This case concerns a peptidoglycan-binding domain-containing protein from Eubacterium, and a small helical protein of 87 residues designed to bind it. Domains of this family are generally associated with attachment to the bacterial cell wall.

The target sequence is: MEMTLTQVQEALKLCNYAPGTVDGYDGPETQAAVRRTQEGYDIEADGIAGPVTKEHLSKQVRGIQAQLNAKGCGCPVDGLPGPLTDAAEDTAGRFWTRR

The starting binder sequence is: SEVEELREMVLEAVEDLKKKGYGKIAEVFEEINKMDKTSLINGLVIHPFLKKALDKGVSAEDALKEAKSQSQSEEFKKLVDLVLKAA

Predicted structure:
């Protein structure tokens, strides 16, 4: 499974690693967010979203998608960020985090 | 209650759809507002997905077909079909 850089940034944002702007540009904020995920996964924290990092991030996204589906928000469970996953997360955030 | 809060959110979606000129779809959301909790949640997922697609120039019909193709939830897909009839 191979994410583009924009997809990596979207996934980092979904997972709350604060990648900065989702613009397809590998800037310092994106690199810092990648490093934080690598530290969390206990892998080499070089700030580079290589295949191993992408695999871990995709697994985390899939976990979030599964949780959204358990709440009744019908989004894909494929480990990829996307507009339906974003809509489901937005709905869950608006309803459950408002409390 | 959770259901009352969900109904308020669905009513906000109805007003947004009317404002955007999607009165027939808004009428379907008025019917969703009378449904069970699962339907309310699913409608609230459909709305922001549809809104973003429309902002990009994708037709309501194509957007709803895409939402249906992405979902593994039968309850969600049935609701999308209901909205699709109005698209």
């Amino acid at each position: 499974m191979e994410m583009t850089l924009t997809q990596v940034q979207e996934a980092l944002k979904l997972c709350n690693y604060a990648p900065g702007t989702v613009d397809g540009y590998d800037g310092p904020e994106t690199q810092a967010a990648v490093r934080r995920t690598q530290e969390g996964y206990d892998i080499e924290a070089d700030g580079i979203a290589g295949p191993v990092t992408k695999e871990h991030l995709s697994k985390q996204v899939r976990g979030i998608q599964a949780q959204l589906n358990a709440k009744g928000c019908g989004c894909p469970v494929d480990g990829l960020p996307g507009p339906l996953t974003d809509a489901a997360e937005d709905t869950a955030g608006r309803f459950w985090t408002r409390r | 209650s959770e259901v009352e809060e969900l109904r308020e959110m669905v009513l906000e979606a109805v007003e947004d759809l009317k404002k955007k000129g999607y009165g027939k779809i808004a009428e379907v959301f008025e019917e969703i507002n009378k449904m069970d909790k699962t339907s309310l949640i699913n409608g609230l997922v459909i709305h922001p997905f549809l809104k973003k697609a429309l902002d990009k120039g994708v037709s309501a019909e194509d957007a709803l077909k895409e939402a249906k193709s992405q979902s593994q939830s039968e309850e969600f897909k049935k609701l999308v079909d209901l909205v699709l009839k109005a698209a």

The starting design laid three parts of itself against the target. Helix 1 ran along the target's C-terminal end, where binder residues E2, L6 and M9 met the aromatic ring of target F95, M9 also touched target R94, and E5 formed a salt bridge with target R99. Helix 3 supplied the middle. There I41 rested on target G72, C73 and W96, V45 sat among target C73, A87, A88 and T91, P48 touched target A87, and F49 covered target P83 and L84. The backbone of binder L44 added a hydrogen bond to target T91. Finally, Q70 on helix 4 and F76 on helix 5 reached the target's loop and helix around G74, P76 and L84. The target thus offered a largely nonpolar patch with charged residues, such as D86, D90 and R94, nearby.

All structures and effects described here were computed by a prediction model, and none has been confirmed by experiment. Each mutant was built on the running best, the most favorable design up to that point.

Mutant E12S replaced a charged residue on helix 1 of the binder with a small polar one. The edit was computed to be neutral, and the running best stayed as it was. E12 had only grazed target R94, and S12 made no steady contact at all. With so little contact to lose, a small effect is unsurprising.

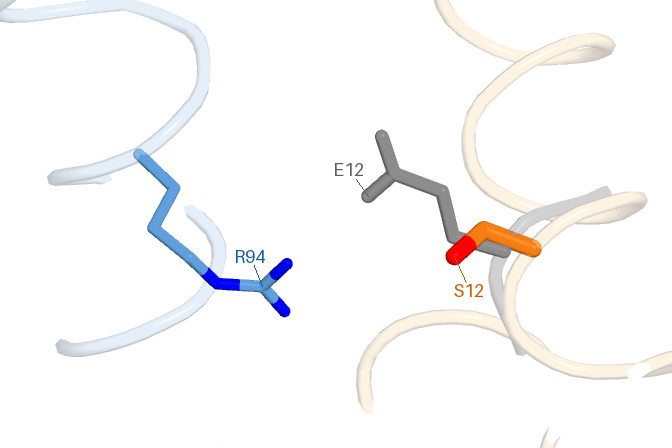
Edit E12S near target R94, with the old side chain in gray, the new one in orange and the target in blue. The close-ups each come from a single predicted structure, whose polar contacts are dashed; the text counts only contacts that most of the models share.

Mutant S1G altered the first residue of the binder, in the loop before helix 1. This too was computed to be neutral, so S1 was kept. The serine had brushed target R99, while the glycine, which has no side chain to offer, touched nothing steadily. The position probably sat too far out on the edge to matter much.

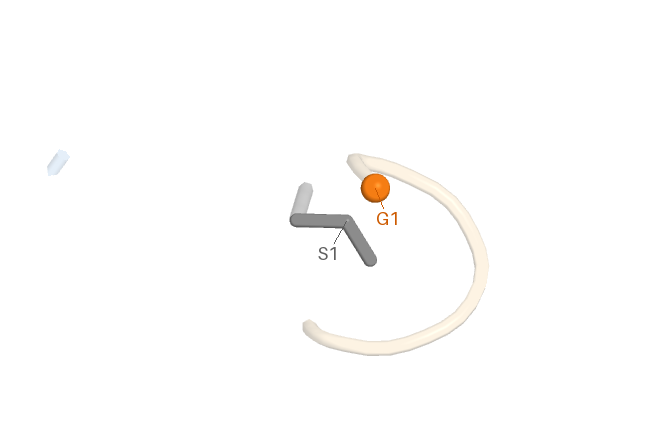
Edit S1G, with no target residue close enough to be drawn.

Mutant Q70E exchanged a neutral amide for a negatively charged carboxylate on helix 4 of the binder. It was computed to be favorable, and E70 was carried forward. Q70 had rested on target P76 and L84. E70 kept the contact with L84, gave up the one with P76, and gained a side-chain hydrogen bond to the backbone of L84. Elsewhere, binder F49 reached target A87, K52 formed a salt bridge with target D90, and Q72 met target P76. The new hydrogen bond likely contributed, though the contacts gained nearby may have done so as well.

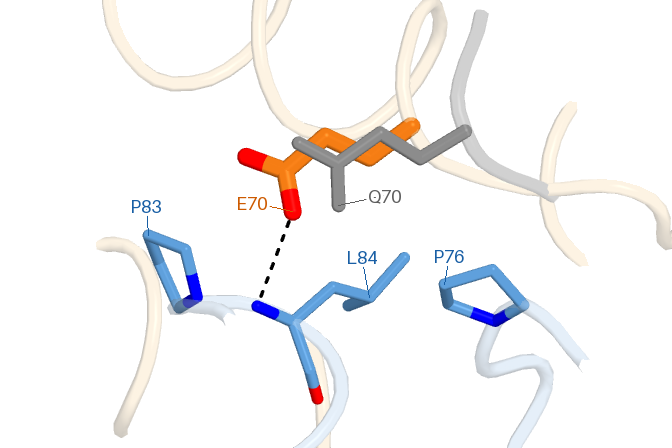
Edit Q70E beside target P76, P83 and L84.

Mutant V45N put a polar amide in place of a branched nonpolar side chain on helix 3 of the binder. The edit was computed to be strongly unfavorable, and V45 was retained. The valine had been in contact with target C73, A87, A88 and T91. For the asparagine, the model could not settle on a reliable placement of the complex, so its contacts cannot be read. A plausible reason is that a polar group was poorly suited to such a nonpolar pocket.

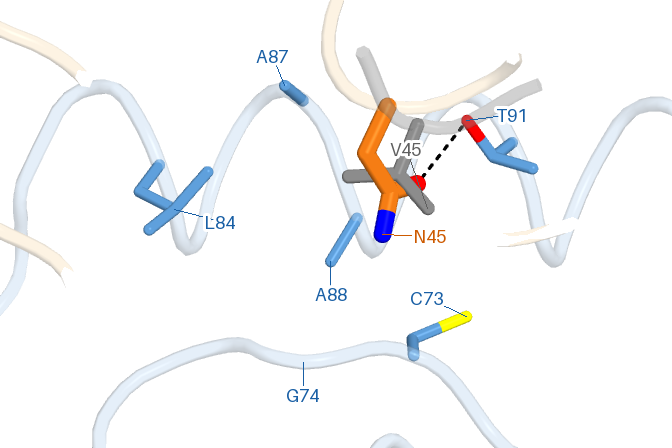
Edit V45N among target C73, G74, L84, A87, A88 and T91.

Mutant Q72M introduced a flexible nonpolar side chain in the binder loop that follows helix 4. Its effect was computed to be neutral, and Q72 stayed. The glutamine had touched target P76 and hydrogen-bonded to the backbone of target V77. The methionine lost that bond but spread over target G74, C75, P76 and L84. Binder P48 gained target A87, whereas I41 lost W96, F49 lost A87, and E70 lost its hydrogen bond to L84. Gains and losses may simply have offset one another.

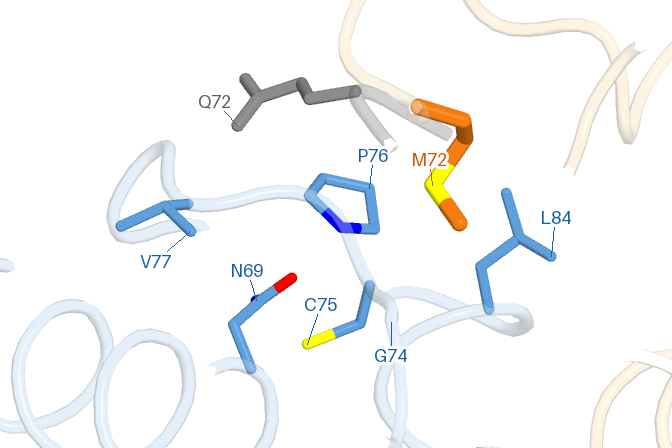
Edit Q72M beside target N69, G74, C75, P76, V77 and L84.

Mutant L6F enlarged a nonpolar residue on helix 1 of the binder into an aromatic one. The change was computed to be neutral, leaving L6 in the running best. L6 had lain against target F95, and F6 touched both F95 and W96. Binder E70 also gained target P83, but S71 lost a hydrogen bond to the backbone of target G74. The wider aromatic contact was perhaps balanced by that loss.

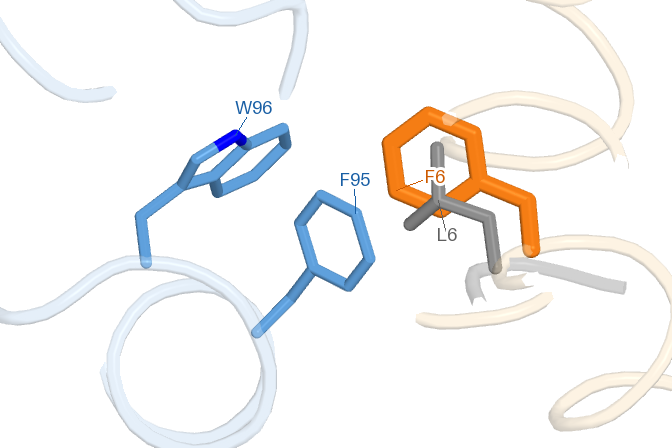
Edit L6F facing target F95 and W96.

Mutant I41E placed a negative charge where helix 3 of the binder had carried a nonpolar side chain. It was computed to be strongly unfavorable, and I41 was kept. The isoleucine had filled the space beside target G72, C73 and W96. With glutamate there, the predicted complex was too uncertain for any contact to be trusted. Burying a charge against a nonpolar surface is costly, which probably accounts for the result.

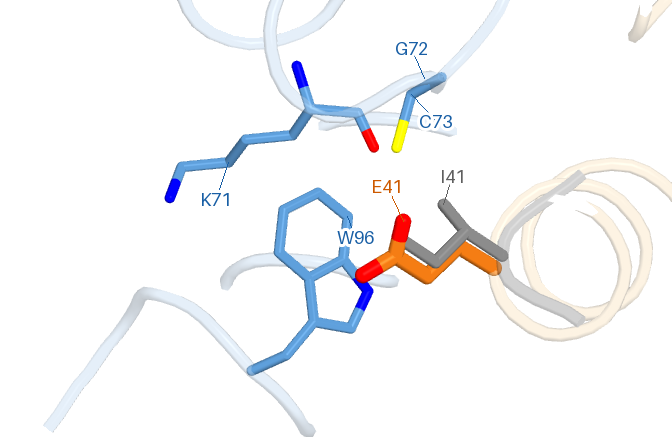
Edit I41E beside target K71, G72, C73 and W96.

Mutant N42Q lengthened an amide side chain on helix 3 of the binder by one carbon. The edit was computed to be favorable, and Q42 joined E70 in the running best. N42 had only skimmed target G72, C73 and G74, while the side chain of Q42 formed a hydrogen bond to the backbone of G72. Binder E70 also gained contact with target P83. The likeliest reason is that the longer side chain could reach a partner the shorter one had not.

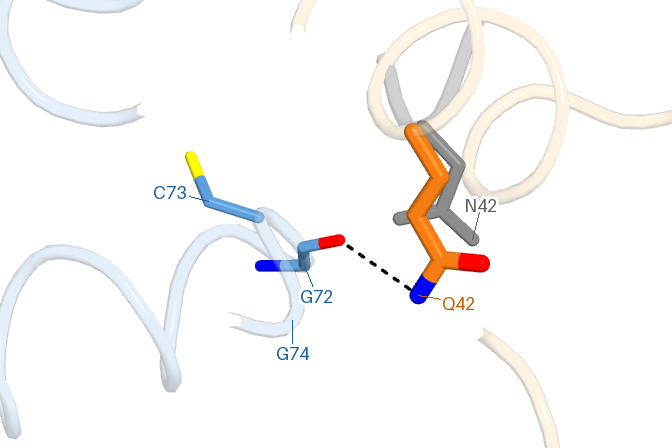
Edit N42Q at target G72, C73 and G74.

Mutant P48S substituted a small hydroxyl-bearing residue for a proline on helix 3 of the binder. It was computed to be favorable, and S48 was carried forward along with E70 and Q42. By this stage P48 had made only slight contact with target A87 and T91. S48 settled against A87 and formed a hydrogen bond with target D90, and binder L44 gained contact with T91. Serine probably helped by offering a polar group to the charged aspartate, which proline's side chain cannot do.

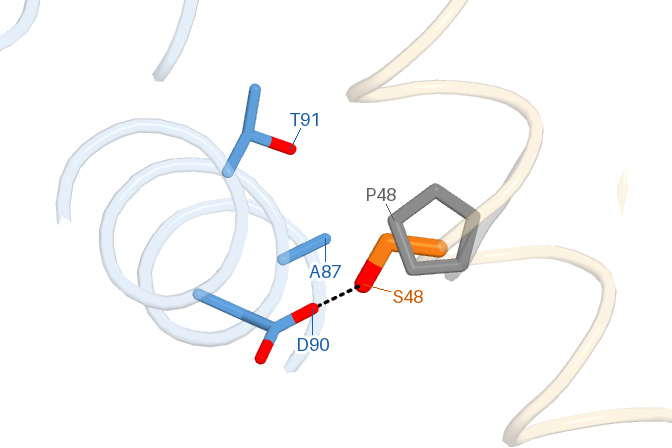
Edit P48S near target A87, D90 and T91.

Mutant T38I swapped a polar residue for a nonpolar one near the start of helix 3 of the binder. The outcome was computed to be neutral, and T38 remained. The threonine had grazed target G72, and the isoleucine grazed K71 and G72. Neither side chain was well engaged, which may be why the difference in polarity counted for little.

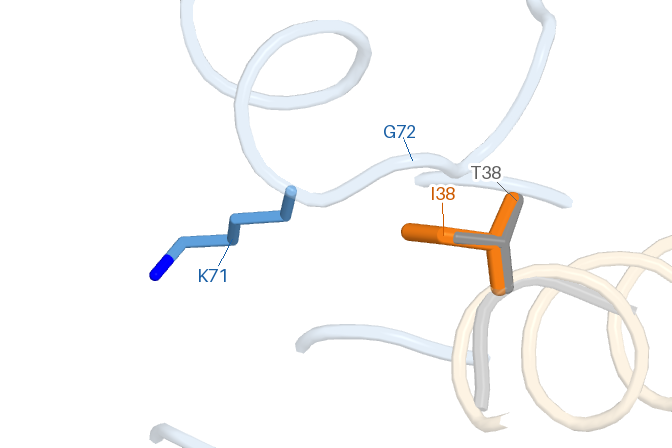
Edit T38I near target K71 and G72.

Mutant F76M replaced an aromatic ring on helix 5 of the binder with a flexible nonpolar chain. This was computed to be neutral, so F76 was retained. The phenylalanine had touched target L84, and the methionine touched G74 instead. The hydrogen bond from binder S71 to the backbone of G74 disappeared. One nonpolar contact was exchanged for another, and the position seemingly did not depend on an aromatic ring.

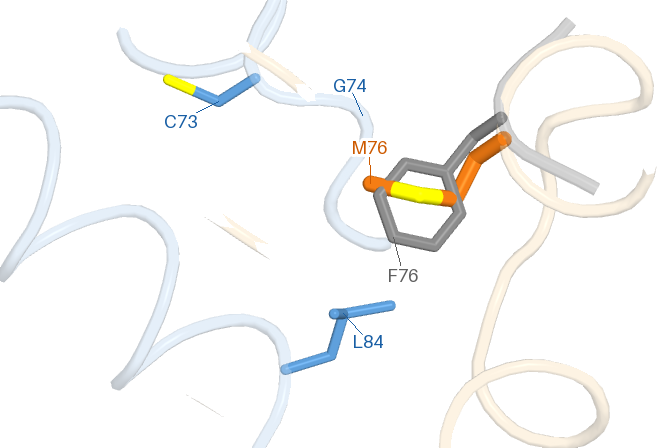
Edit F76M beside target C73, G74 and L84.

Mutant K20R traded one positively charged residue for another on helix 1 of the binder. Its effect was computed to be neutral, and K20 was kept. Neither side chain made steady contact with the target. A salt bridge did appear between binder E12 and target R94, but it brought no predicted gain.

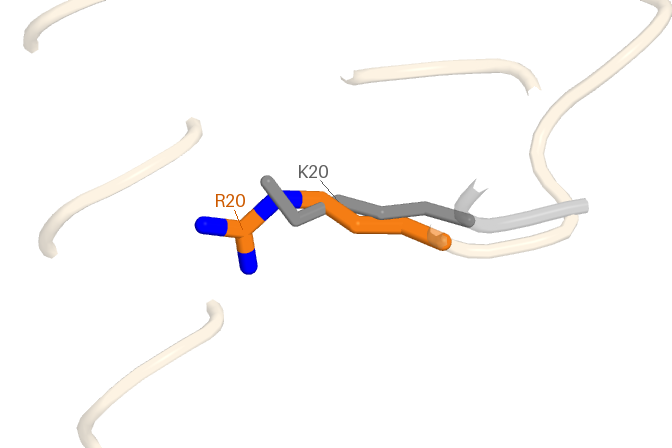
Edit K20R, with no target residue close enough to be drawn.

Mutant A53F put a large aromatic side chain in place of a small one on helix 3 of the binder. The edit was computed to be neutral, and A53 stayed. The alanine had made no steady contact, whereas F53 reached target P83, and binder K52 came to rest on target D86. The contacts do not explain why this extra coverage brought no predicted benefit.

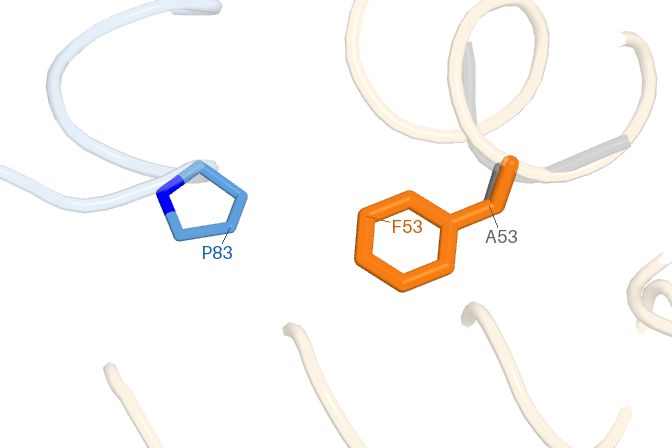
Edit A53F beside target P83.

Mutant F49W exchanged one aromatic residue for a larger one on helix 3 of the binder. It was computed to be strongly unfavorable, and F49 was retained. F49 had touched target P83, L84 and A87. W49 kept the first two and lost A87, while binder K52 lost its salt bridge with target D86. E12 gained a salt bridge with target R94, which evidently did not compensate. The larger ring may have fitted this site less well, although the lost contacts alone hardly account for so large an effect.

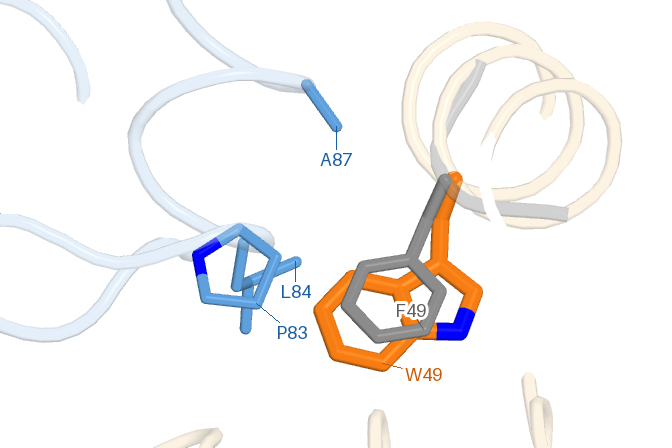
Edit F49W beside target P83, L84 and A87.

Mutant K37F replaced a positive charge with an aromatic ring near the start of helix 3 of the binder. The change was computed to be neutral, and K37 remained in place. The lysine had made no steady contact, and F37 met target F95. Why this added aromatic contact went unrewarded is not clear from the structures.

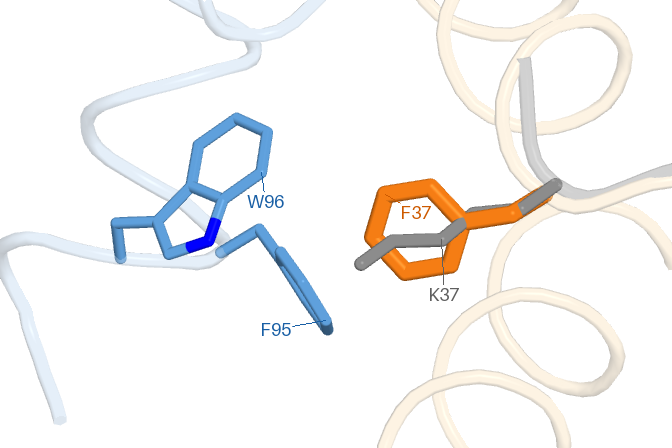
Edit K37F near target F95 and W96.

Mutant E2Q removed a negative charge from the start of helix 1 of the binder while keeping a side chain of similar size. It was computed to be neutral, and E2 was kept. Both versions rested on target F95, and binder E12 again formed a salt bridge with target R94. The shared contact suggests that size mattered more than charge here.

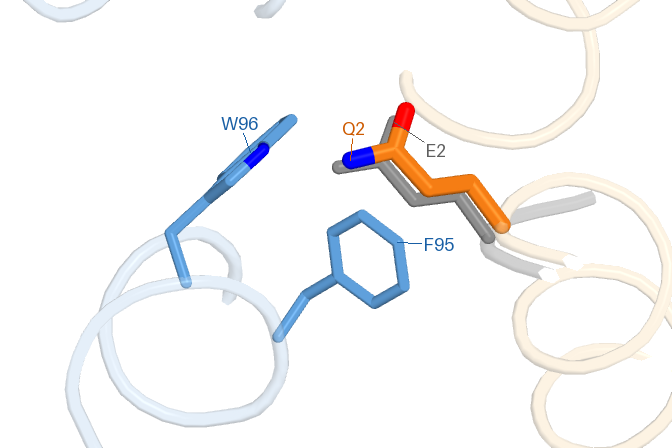
Edit E2Q near target F95 and W96.

Mutant E66A trimmed a charged side chain on helix 4 of the binder to a methyl group. The result was computed to be neutral, and E66 stayed. Neither residue touched the target steadily, which fits the lack of effect.

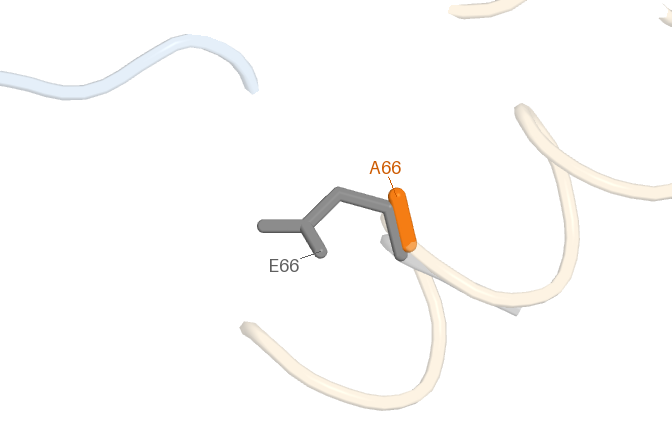
Edit E66A, with no target residue close enough to be drawn.

Mutant A67F built a bulky aromatic residue onto helix 4 of the binder in place of a small one. The edit was computed to be unfavorable, and A67 was retained. The alanine had only grazed target L84, while F67 covered both L84 and A87. Binder F49, however, lost its contacts with those same two residues, and S71 lost its hydrogen bond to the backbone of target G74. The new ring probably took space that F49 had been using.

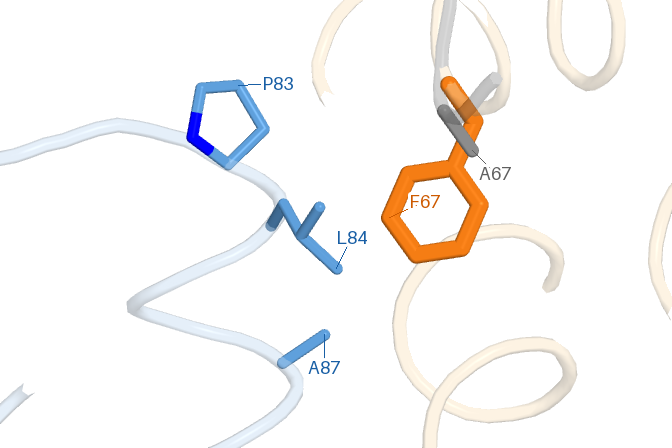
Edit A67F beside target P83, L84 and A87.

Mutant V45L tried a longer nonpolar side chain on helix 3 of the binder. It was computed to be strongly unfavorable, so V45 was kept. L45 held on to target C73, A87 and A88 and added L84, but no longer touched T91. Binder L44 lost both its backbone hydrogen bond to T91 and its contact with that residue, and S48 lost target A87. The extra length likely disturbed the close fit of the helix around this point.

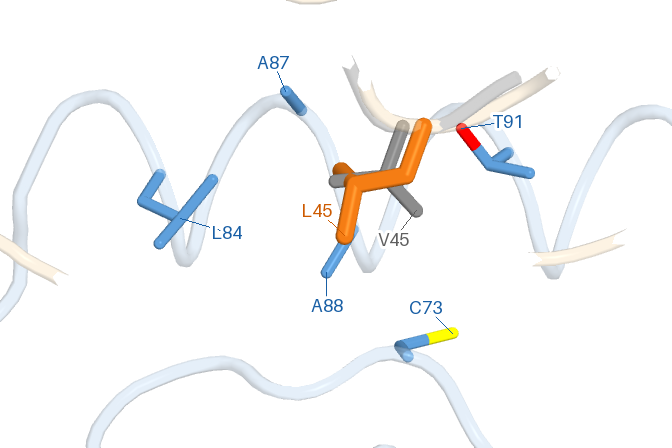
Edit V45L among target C73, L84, A87, A88 and T91.

The overall best was therefore the mutant carrying Q70E/N42Q/P48S, computed to be far more favorable than the starting design.

The final binder sequence is: SEVEELREMVLEAVEDLKKKGYGKIAEVFEEINKMDKTSLIQGLVIHSFLKKALDKGVSAEDALKEAKSESQSEEFKKLVDLVLKAA

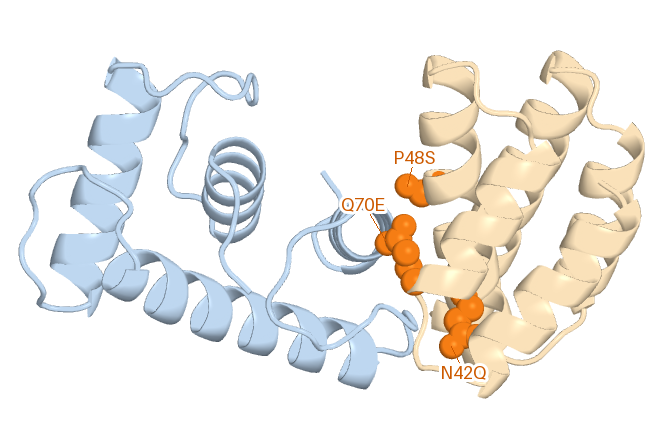
The whole final complex, with the target in pale blue, the binder in pale orange and the side chains that differ from the start as orange spheres.

The predictions favor a binder that meets this target with a closely fitted nonpolar center and well-placed polar groups around it. At the center, position 45 of the binder called for valine: both a polar asparagine and a longer leucine were strongly unfavorable against target C73, A87, A88 and T91. Position 41 needed a nonpolar side chain beside target C73 and W96, and a charge there was strongly unfavorable. Position 49 favored phenylalanine over tryptophan against target P83, L84 and A87, and position 67 was better left small, apparently so that F49 kept its place.

Around that center, the favorable edits each introduced a hydrogen bond: E70 to the backbone of target L84, Q42 to the backbone of target G72, and S48 to target D90. Each also came with other new contacts, so the bond may not be the whole reason. Binder L44 and K52 also appear to contribute, through contacts with target T91 and with the acidic residues D86 and D90, but neither was varied.

The rim was more forgiving. At binder positions 2, 6 and 37, near target F95, the edits tried were neutral, as were those at 72 and 76 near the target loop. Added contact was no guarantee of a gain, as A53F and K37F showed, nor was a salt bridge from E12 to target R94. What the predictions advise against is polarity or charge in the nonpolar center, and extra bulk at positions 45, 49 and 67, where the fit was already close.